Scientist: The target is a NADAR family protein from Tsukamurella spumae, possibly just one domain of it: MRVIDSFRGEHFFLSNFYPVGIRFRGNIFPSAEHAFMSAKTADERRIEAIRTAATPADAQRIGRSVPLVPDWDRIRFDVMAEVITAKFD

The starting binder is a nanobody: DVQLVESGGGVVQPGGSLRLSCVASGYTSSIALLGWYRQAPGKEREKVAHIYASGSTKYADSAKGRFTISRDESKNTVYLQMNSLRPEDTAAYYCRAVTFRGEGNYWGQGTLVTVSS

Folding the sequences together gives this model.
Amino acid sequence: MRVIDSFRGEHFFLSNFYPVGIRFRGNIFPSAEHAFMSAKTADERRIEAIRTAATPADAQRIGRSVPLVPDWDRIRFDVMAEVITAKFD
Amino acid sequence: DVQLVESGGGVVQPGGSLRLSCVASGYTSSIALLGWYRQAPGKEREKVAHIYASGSTKYADSAKGRFTISRDESKNTVYLQMNSLRPEDTAAYYCRAVTFRGEGNYWGQGTLVTVSS
Repeated sequence: MRVIDSFRGEHFFLSNFYPVGIRFRGNIFPSAEHAFMSAKTADERRIEAIRTAATPADAQRIGRSVPLVPDWDRIRFDVMAEVITAKFD
Repeated sequence: DVQLVESGGGVVQPGGSLRLSCVASGYTSSIALLGWYRQAPGKEREKVAHIYASGSTKYADSAKGRFTISRDESKNTVYLQMNSLRPEDTAAYYCRAVTFRGEGNYWGQGTLVTVSS
């Protein structure tokens, strides 16, 4: 809970936009934003659409409309931690 | 910045137990994940266990059922309880912290675990 309050705002999203190849959950994504947005859904067609999106902004736009995995609001910070960890691996 | 100091390594017989500790200090409020990794001689460093800020845990297959990661938030300390130790668990064990803010990635100095028959 305490982590949620410290990670709001535009700057949090901008750090995810840097182009970097991330190996995450068996796929390679062109940015942290692509990887994070792909984790919002279990729908494989939506995941592939996100993975192949030309820009992080496009990945974000697609990701805002996907059917969410169960408990997304509860797990999203753990997912972000996993994405950041993969960025350094 | 986050500083990590491991302790609790040593020499044990096969089947024995050890508890590793890692004390985090510095700017610890942004820690998203704490973890234990290990590196045996001549091998690449590998994940053993992660604990997330939520309290959720994940384990490498080699650790499941034998090792337990836990955290004492009041002491900024993460533990690895290692039971049923085997010679192949012999390695240097490292604590890792990943932070949300600044996207930091920090490692401790390591603590040596030797399981000798």

How does it sit?

Colleague: Mainly along the target's helical stretch from Phe77 to Phe88. Numbering each chain sequentially, the binder's CDR2 puts Tyr52 against target Asp78 and Ala81, while Ser54 and Ser56 hydrogen-bond to that aspartate. In CDR3, Val98 and Phe100 cover largely nonpolar surface, Arg96 pairs with target Asp89, and Glu103 and Asn105 lie against target Phe88. All structures and outcomes here come from computation, and no affinity is measured.

Scientist: The first trial mutates the binder's CDR1 with Leu33Phe. The leucine only grazes target Ala81 and Thr85. What happens?

Colleague: Computed binding goes down. The phenylalanine rests on Thr85, but the binder shifts and its Lys58 loses a salt bridge to target Glu82. The ring may be too bulky here.

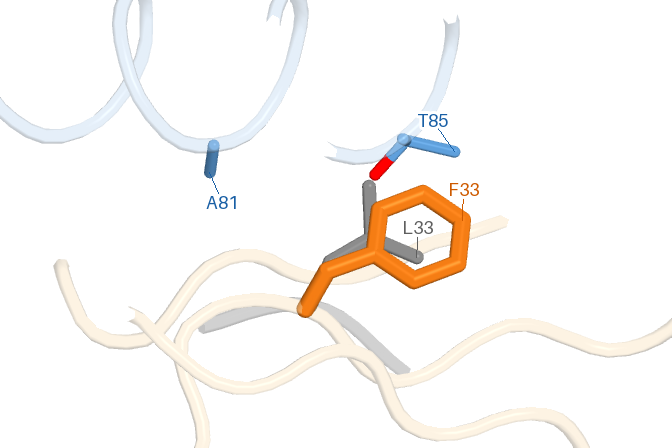
Leu33Phe beside target Ala81 and Thr85, with the old side chain gray, the new one orange and target residues blue. Dashes in these pictures mark polar contacts in a single prediction; the text follows the consensus of the predictions, so the two can differ.

Scientist: What about Thr99Met in CDR3, where the threonine just brushes target Ile84?

Colleague: Predicted binding stays about the same. Methionine hardly reaches Ile84 either, so its extra length apparently goes unused. We keep the starting design.

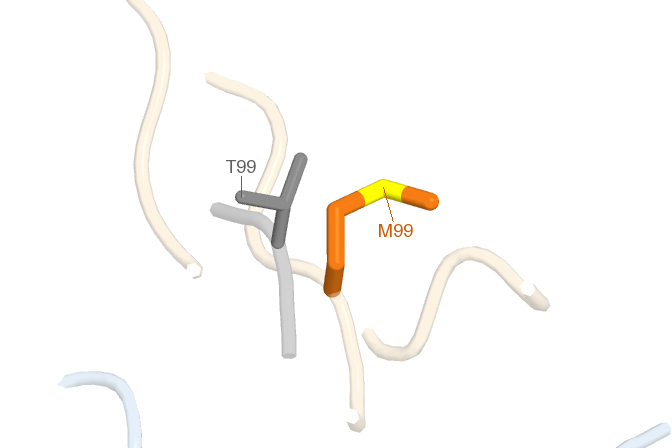
Thr99Met, with no target residue near enough to draw.

Scientist: Binder Tyr52 lies against target Asp78 and Ala81. How does Tyr52Arg fare?

Colleague: The modelled interaction gets much weaker, and no reliable pose emerges. Arginine might seem suited to a nearby aspartate, but a flexible, charged chain probably cannot replace the ring's broad packing surface.

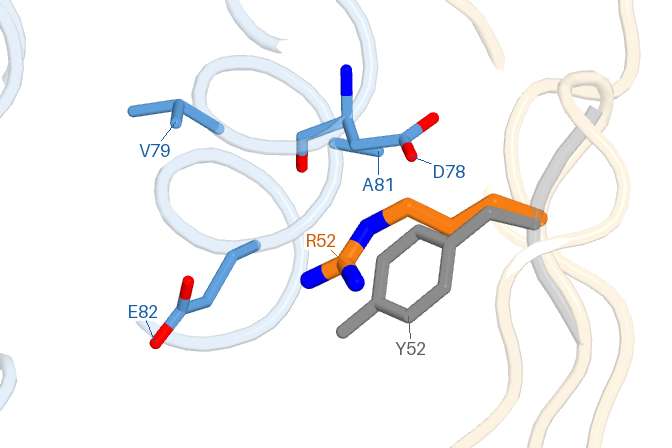
Tyr52Arg laid onto the earlier pose, with target Asp78, Val79, Ala81 and Glu82.

Scientist: And Ser56Thr in CDR2? The serine hydrogen-bonds to target Asp78.

Colleague: Computed binding goes up, making this the running best. Threonine keeps that bond, and its branched side chain may steady the hydroxyl. Binder Lys58 loses both its salt bridge to target Glu82 and an unfavorable approach to target Arg25, so the cause is uncertain.

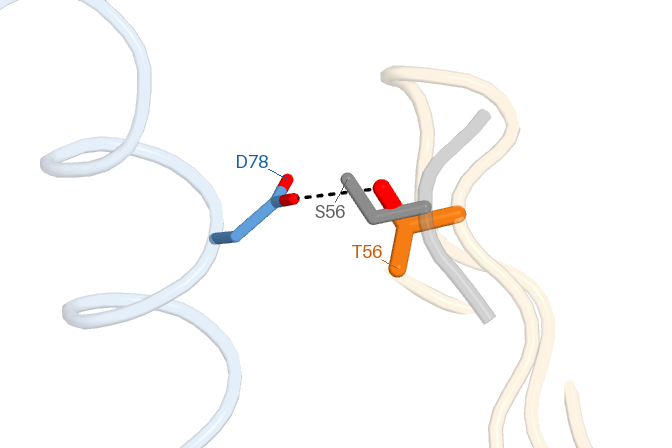
Ser56Thr beside target Asp78.

Scientist: Next is Glu103Gln/Asn105Ser in CDR3. In the running best, the glutamate now barely meets target Phe88, while the asparagine packs against it.

Colleague: The pair is predicted to improve binding, and both mutations carry forward. Gln103 hydrogen-bonds to target Asn16 and Lys87 and leans on Ile84 and Phe88, while Ser105 maintains contact with Phe88. A neutral amide can donate as well as accept hydrogen bonds, which may suit this partly nonpolar site, but neither mutation can be credited alone.

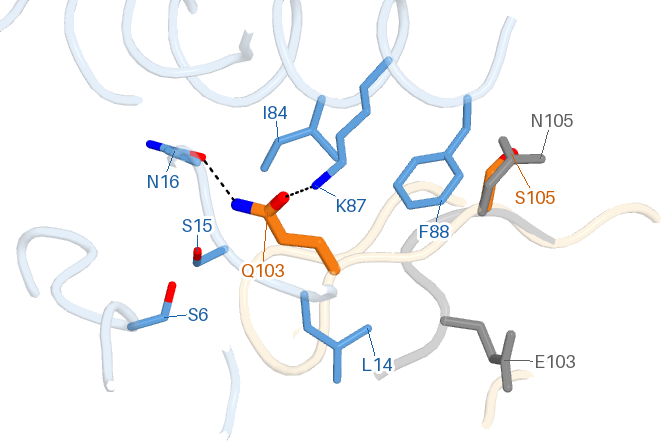
Glu103Gln/Asn105Ser, with the old binder laid onto the new pose, near target Asn16, Ile84, Lys87 and Phe88.

Scientist: With binder Ser105 resting on target Phe88, what does Ser105Leu do?

Colleague: Computed binding goes down sharply. Leucine still touches Phe88, but binder Gln103 loses that ring, and Arg96 and Val98 lose their contacts with target Thr85. Despite gains elsewhere, including the restored Lys58 salt bridge, the larger side chain seems to unsettle CDR3.

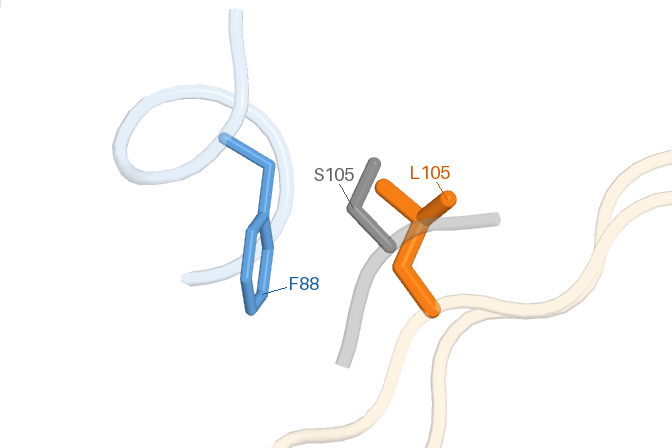
Ser105Leu beside target Phe88.

Scientist: Suppose the ring against target Asp78 and Ala81 is changed with Tyr52Trp?

Colleague: That is predicted to impair binding. Tryptophan packs on Asp78 and hydrogen-bonds to its backbone, but no longer covers Ala81. The ring's particular shape probably matters, beyond its being aromatic.

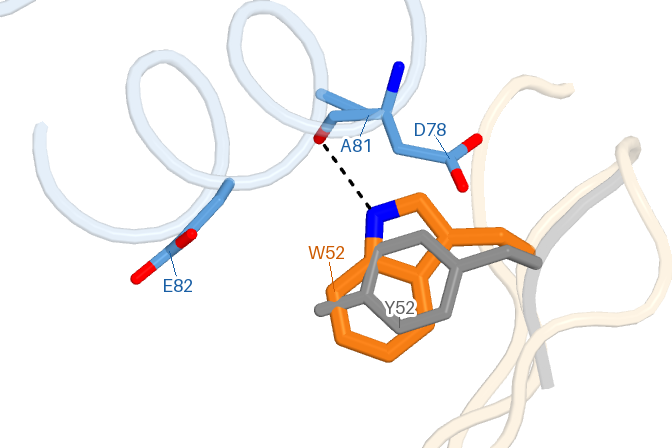
Tyr52Trp with target Asp78, Ala81 and Glu82.

Scientist: How about Ser105Gln, again replacing the serine against target Phe88?

Colleague: The modelled interaction gets weaker. Glutamine keeps the contact, but binder Gln103 trades target Phe88 for Phe12, and Arg96 loses its hydrogen bond to the target's Thr85 backbone. Polar and nonpolar replacements cause similar disturbances, which points to size.

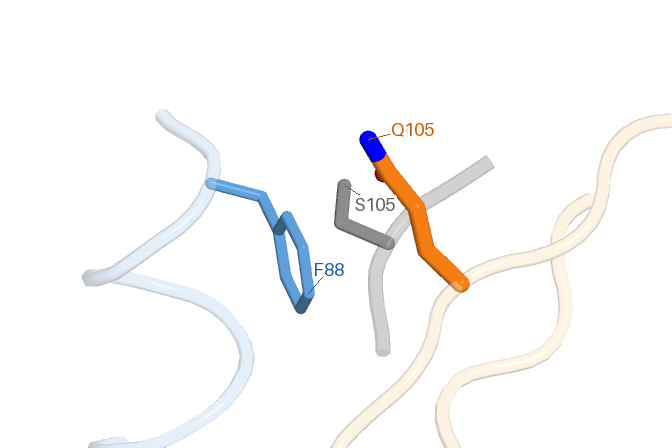
Ser105Gln beside target Phe88.

Scientist: Binder Ser30 in CDR1 has no consistent contact with the target. What comes of Ser30Asp?

Colleague: Computed binding is essentially unchanged, and the serine stays. Aspartate finds no steady partner either, so the charge seems to matter little, though binder Ala32 slips off target Ala81.

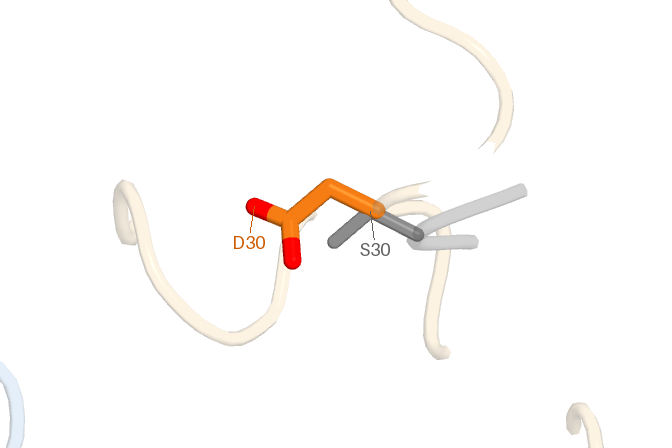
Ser30Asp, with no target residue within drawing range.

Scientist: In the running best, binder Leu33 sits against target Ala81. What about Leu33Asn?

Colleague: It is predicted to impair binding severely. Asparagine hydrogen-bonds to target Thr85, and binder Lys47 and Arg96 gain polar contacts, but the packing on Ala81 disappears. Taken with the phenylalanine result, this suggests the site prefers a nonpolar side chain of moderate size.

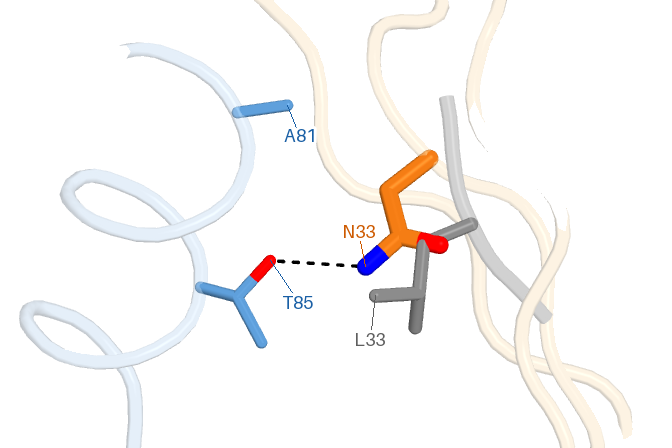
Leu33Asn with target Ala81 and Thr85.

Scientist: Now Phe100Leu in CDR3. The ring currently touches target Met1, Phe77, Met80, Ala81 and Ile84.

Colleague: The modelled interaction gets stronger, and this becomes the running best. Leucine touches only Met80 and Ile84, and binder Ala32 leaves Ala81, but Gln103 now packs against target Leu14 and hydrogen-bonds to its backbone. The smaller side chain may let the loop settle better.

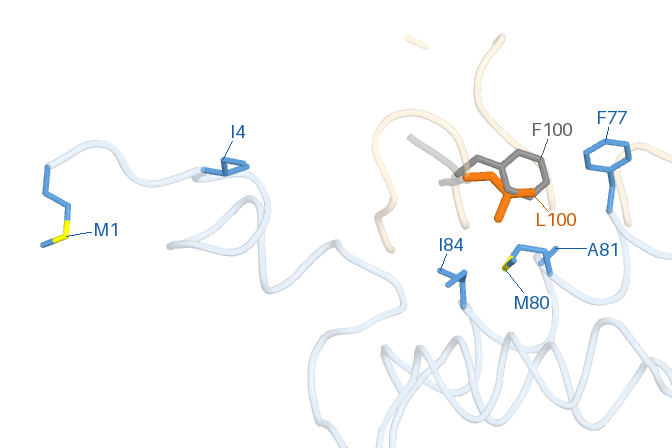
Phe100Leu among target Met1, Phe77, Met80, Ala81 and Ile84.

Scientist: That leucine lies on target Met80 and Ile84. Does Leu100Ile change anything?

Colleague: Predicted binding holds about level, so leucine remains. Isoleucine covers the same residues, although binder Gln103 loses touch with target Phe88. Either aliphatic shape appears to fit.

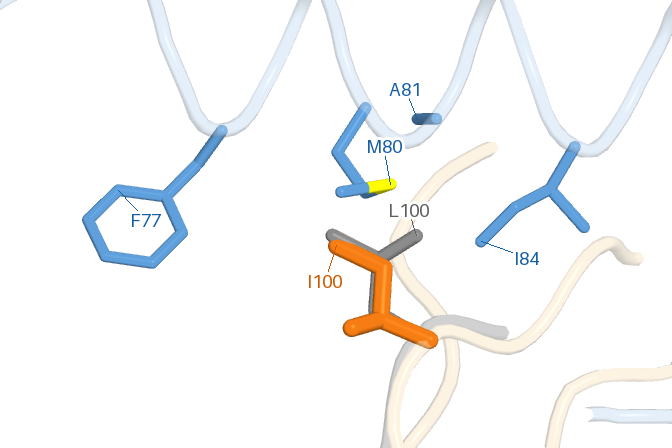
Leu100Ile with target Phe77, Met80, Ala81 and Ile84.

Scientist: And Leu100Tyr, at that same spot on target Met80 and Ile84?

Colleague: Computed binding goes down. Tyrosine packs on Phe77 and Met80 and hydrogen-bonds to the Phe77 backbone, but gives up Ile84, while binder Gln103 loses target Leu14. With either aromatic residue here the Leu14 contacts are absent, suggesting that a ring holds the loop differently.

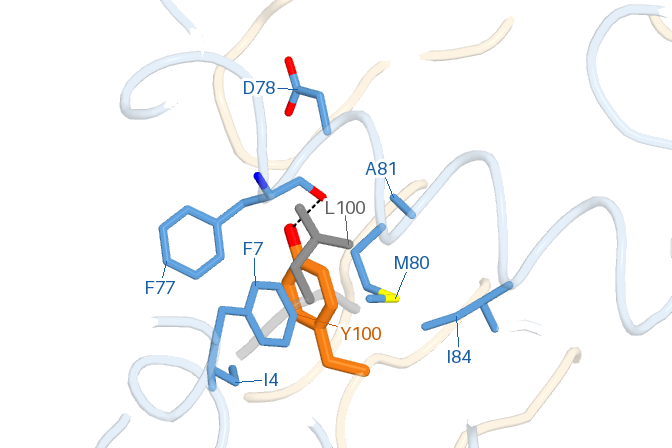
Leu100Tyr near target Phe77, Met80, Ala81 and Ile84.

Scientist: Binder Tyr52 now spans target Asp78, Ala81 and Glu82. What follows from Tyr52Lys?

Colleague: The modelled interaction gets far weaker. The binder moves, with lysine lying on target Thr85 and forming a salt bridge to Asp89. Binder Arg96 loses its bonds to both, and Ser54 lets go of Asp78. The tyrosine likely helps fix the binder's position along the helix.

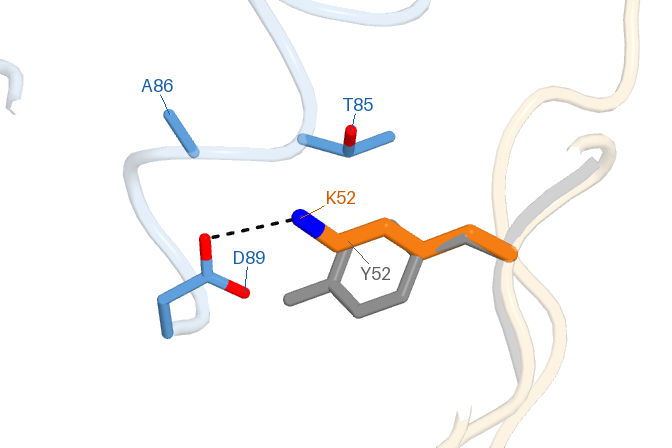
Tyr52Lys, with the old binder laid onto the new pose, near target Thr85, Ala86 and Asp89.

Scientist: What if Tyr52Val replaces the ring over target Asp78, Ala81 and Glu82?

Colleague: There is a large drop in computed binding. Valine reaches only Asp78, and is presumably too short to cover the rest.

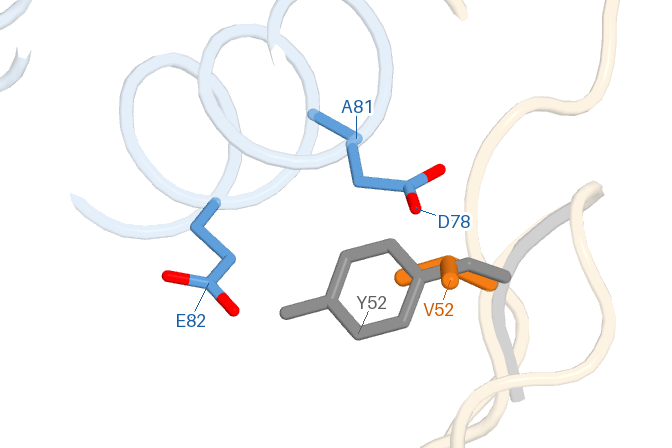
Tyr52Val with target Asp78, Ala81 and Glu82.

Scientist: Then take His50Phe/Tyr52Val in CDR2. The histidine skims target Thr85, and the tyrosine covers Asp78, Ala81 and Glu82.

Colleague: Together they are predicted to impair binding greatly, and the pose is too uncertain to assign contacts. Tyr52Val already does badly alone, so we can say only that a ring at position 50 fails to rescue it.

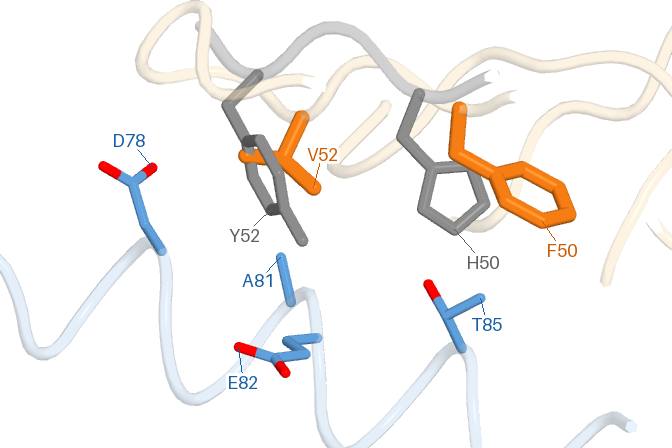
His50Phe/Tyr52Val with target Asp78, Ala81, Glu82 and Thr85.

Scientist: In CDR3, Gly104 makes only glancing contact with target Phe88. How does Gly104Val turn out?

Colleague: Computed binding goes down steeply. Valine hardly touches Phe88 either, while binder Leu100 loses target Ile84 and Gln103 loses Leu14. Glycine may allow a backbone shape that valine resists.

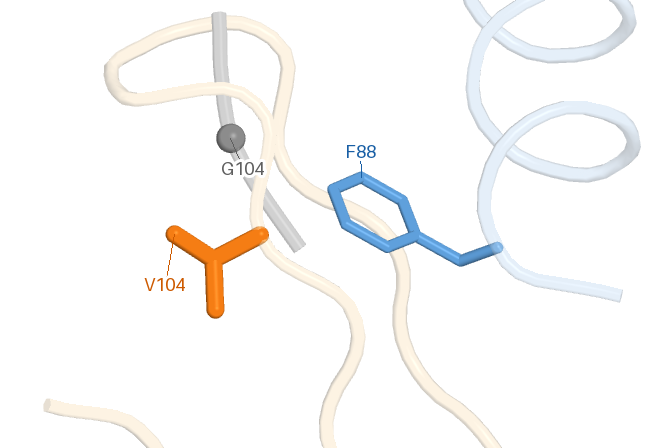
Gly104Val beside target Phe88.

Scientist: Binder Ser54 hydrogen-bonds to target Asp78. What is the effect of Ser54Tyr?

Colleague: The modelled interaction gets markedly weaker. Tyrosine packs on target Phe77 and Asp78, with a backbone hydrogen bond to the latter, but the binder is repositioned. Its Arg96 loses the Thr85 backbone and Gln103 loses Leu14. Making room for the ring probably costs these CDR3 contacts.

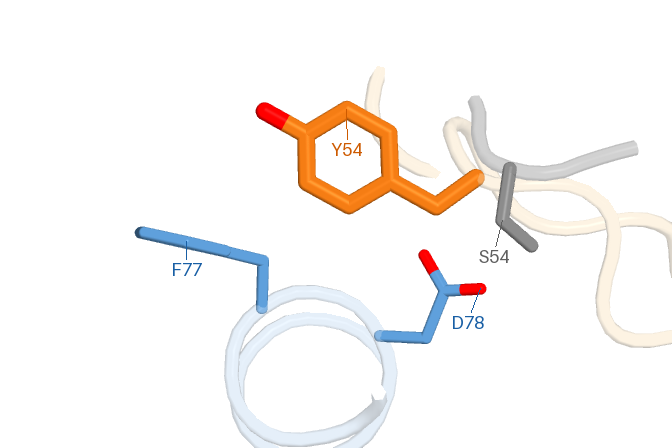
Ser54Tyr with target Phe77 and Asp78.

Scientist: And Tyr52Pro, in place of the ring on target Asp78, Ala81 and Glu82?

Colleague: Predicted binding falls a long way. Proline contacts only Asp78, and binder Gln103 comes away from target Leu14. Like valine it lacks reach, and it may also constrain the CDR2 backbone.

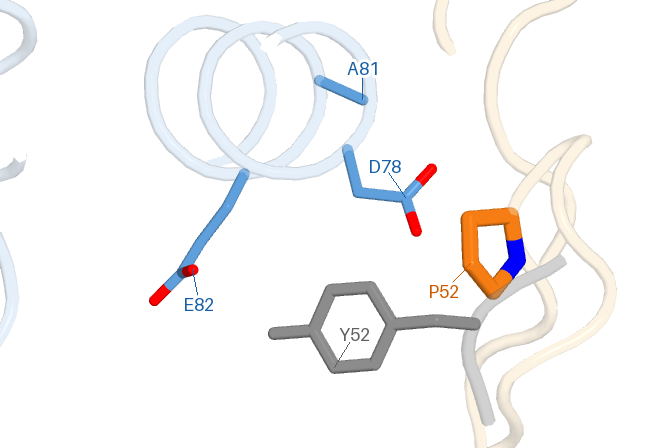
Tyr52Pro with target Asp78, Ala81 and Glu82.

Scientist: Which design comes out best overall?

Colleague: The one carrying Ser56Thr/Phe100Leu/Glu103Gln/Asn105Ser. Its computed binding is far stronger than the starting design's, and its interface is predicted with confidence. Its sequence is: DVQLVESGGGVVQPGGSLRLSCVASGYTSSIALLGWYRQAPGKEREKVAHIYASGTTKYADSAKGRFTISRDESKNTVYLQMNSLRPEDTAAYYCRAVTLRGQGSYWGQGTLVTVSS

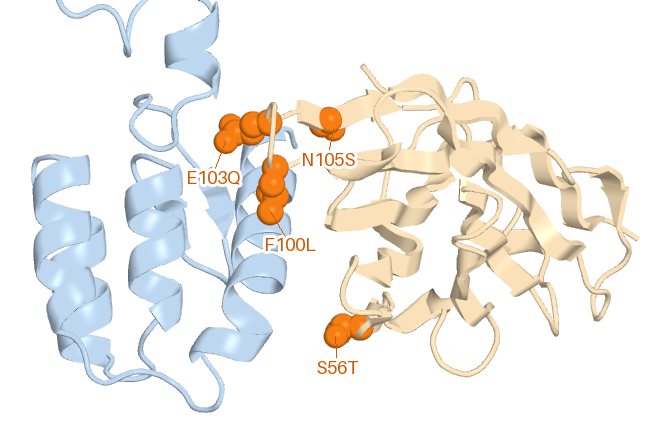
The final complex, with the target pale blue, the binder pale orange and side chains that differ from the start as orange spheres.

Scientist: So what does this target want from a binder?

Colleague: In CDR2, the predictions favor Tyr52 lying across target Asp78, Ala81 and Glu82, with the small hydroxyl-bearing Ser54 and Thr56 hydrogen-bonding to Asp78. In CDR3, they favor aliphatic side chains on the helix: Val98 against target Ile84 and Thr85, and leucine or isoleucine at 100 against Met80 and Ile84. Binder Arg96 bonds to target Asp89 and the Thr85 backbone, though neither it nor Val98 is varied in these trials. Further along, the favored combination is Gln103 reaching target Leu14, Asn16, Ile84, Lys87 and Phe88, a flexible Gly104, and a small Ser105 against Phe88.

The predictions argue against replacing binder Tyr52, Leu33 or Gly104, against bulk at 54 or 105, and against rings at 100. Above all, they disfavor gaining a local contact at the cost of the packing and hydrogen bonds that seat the rest of the binder.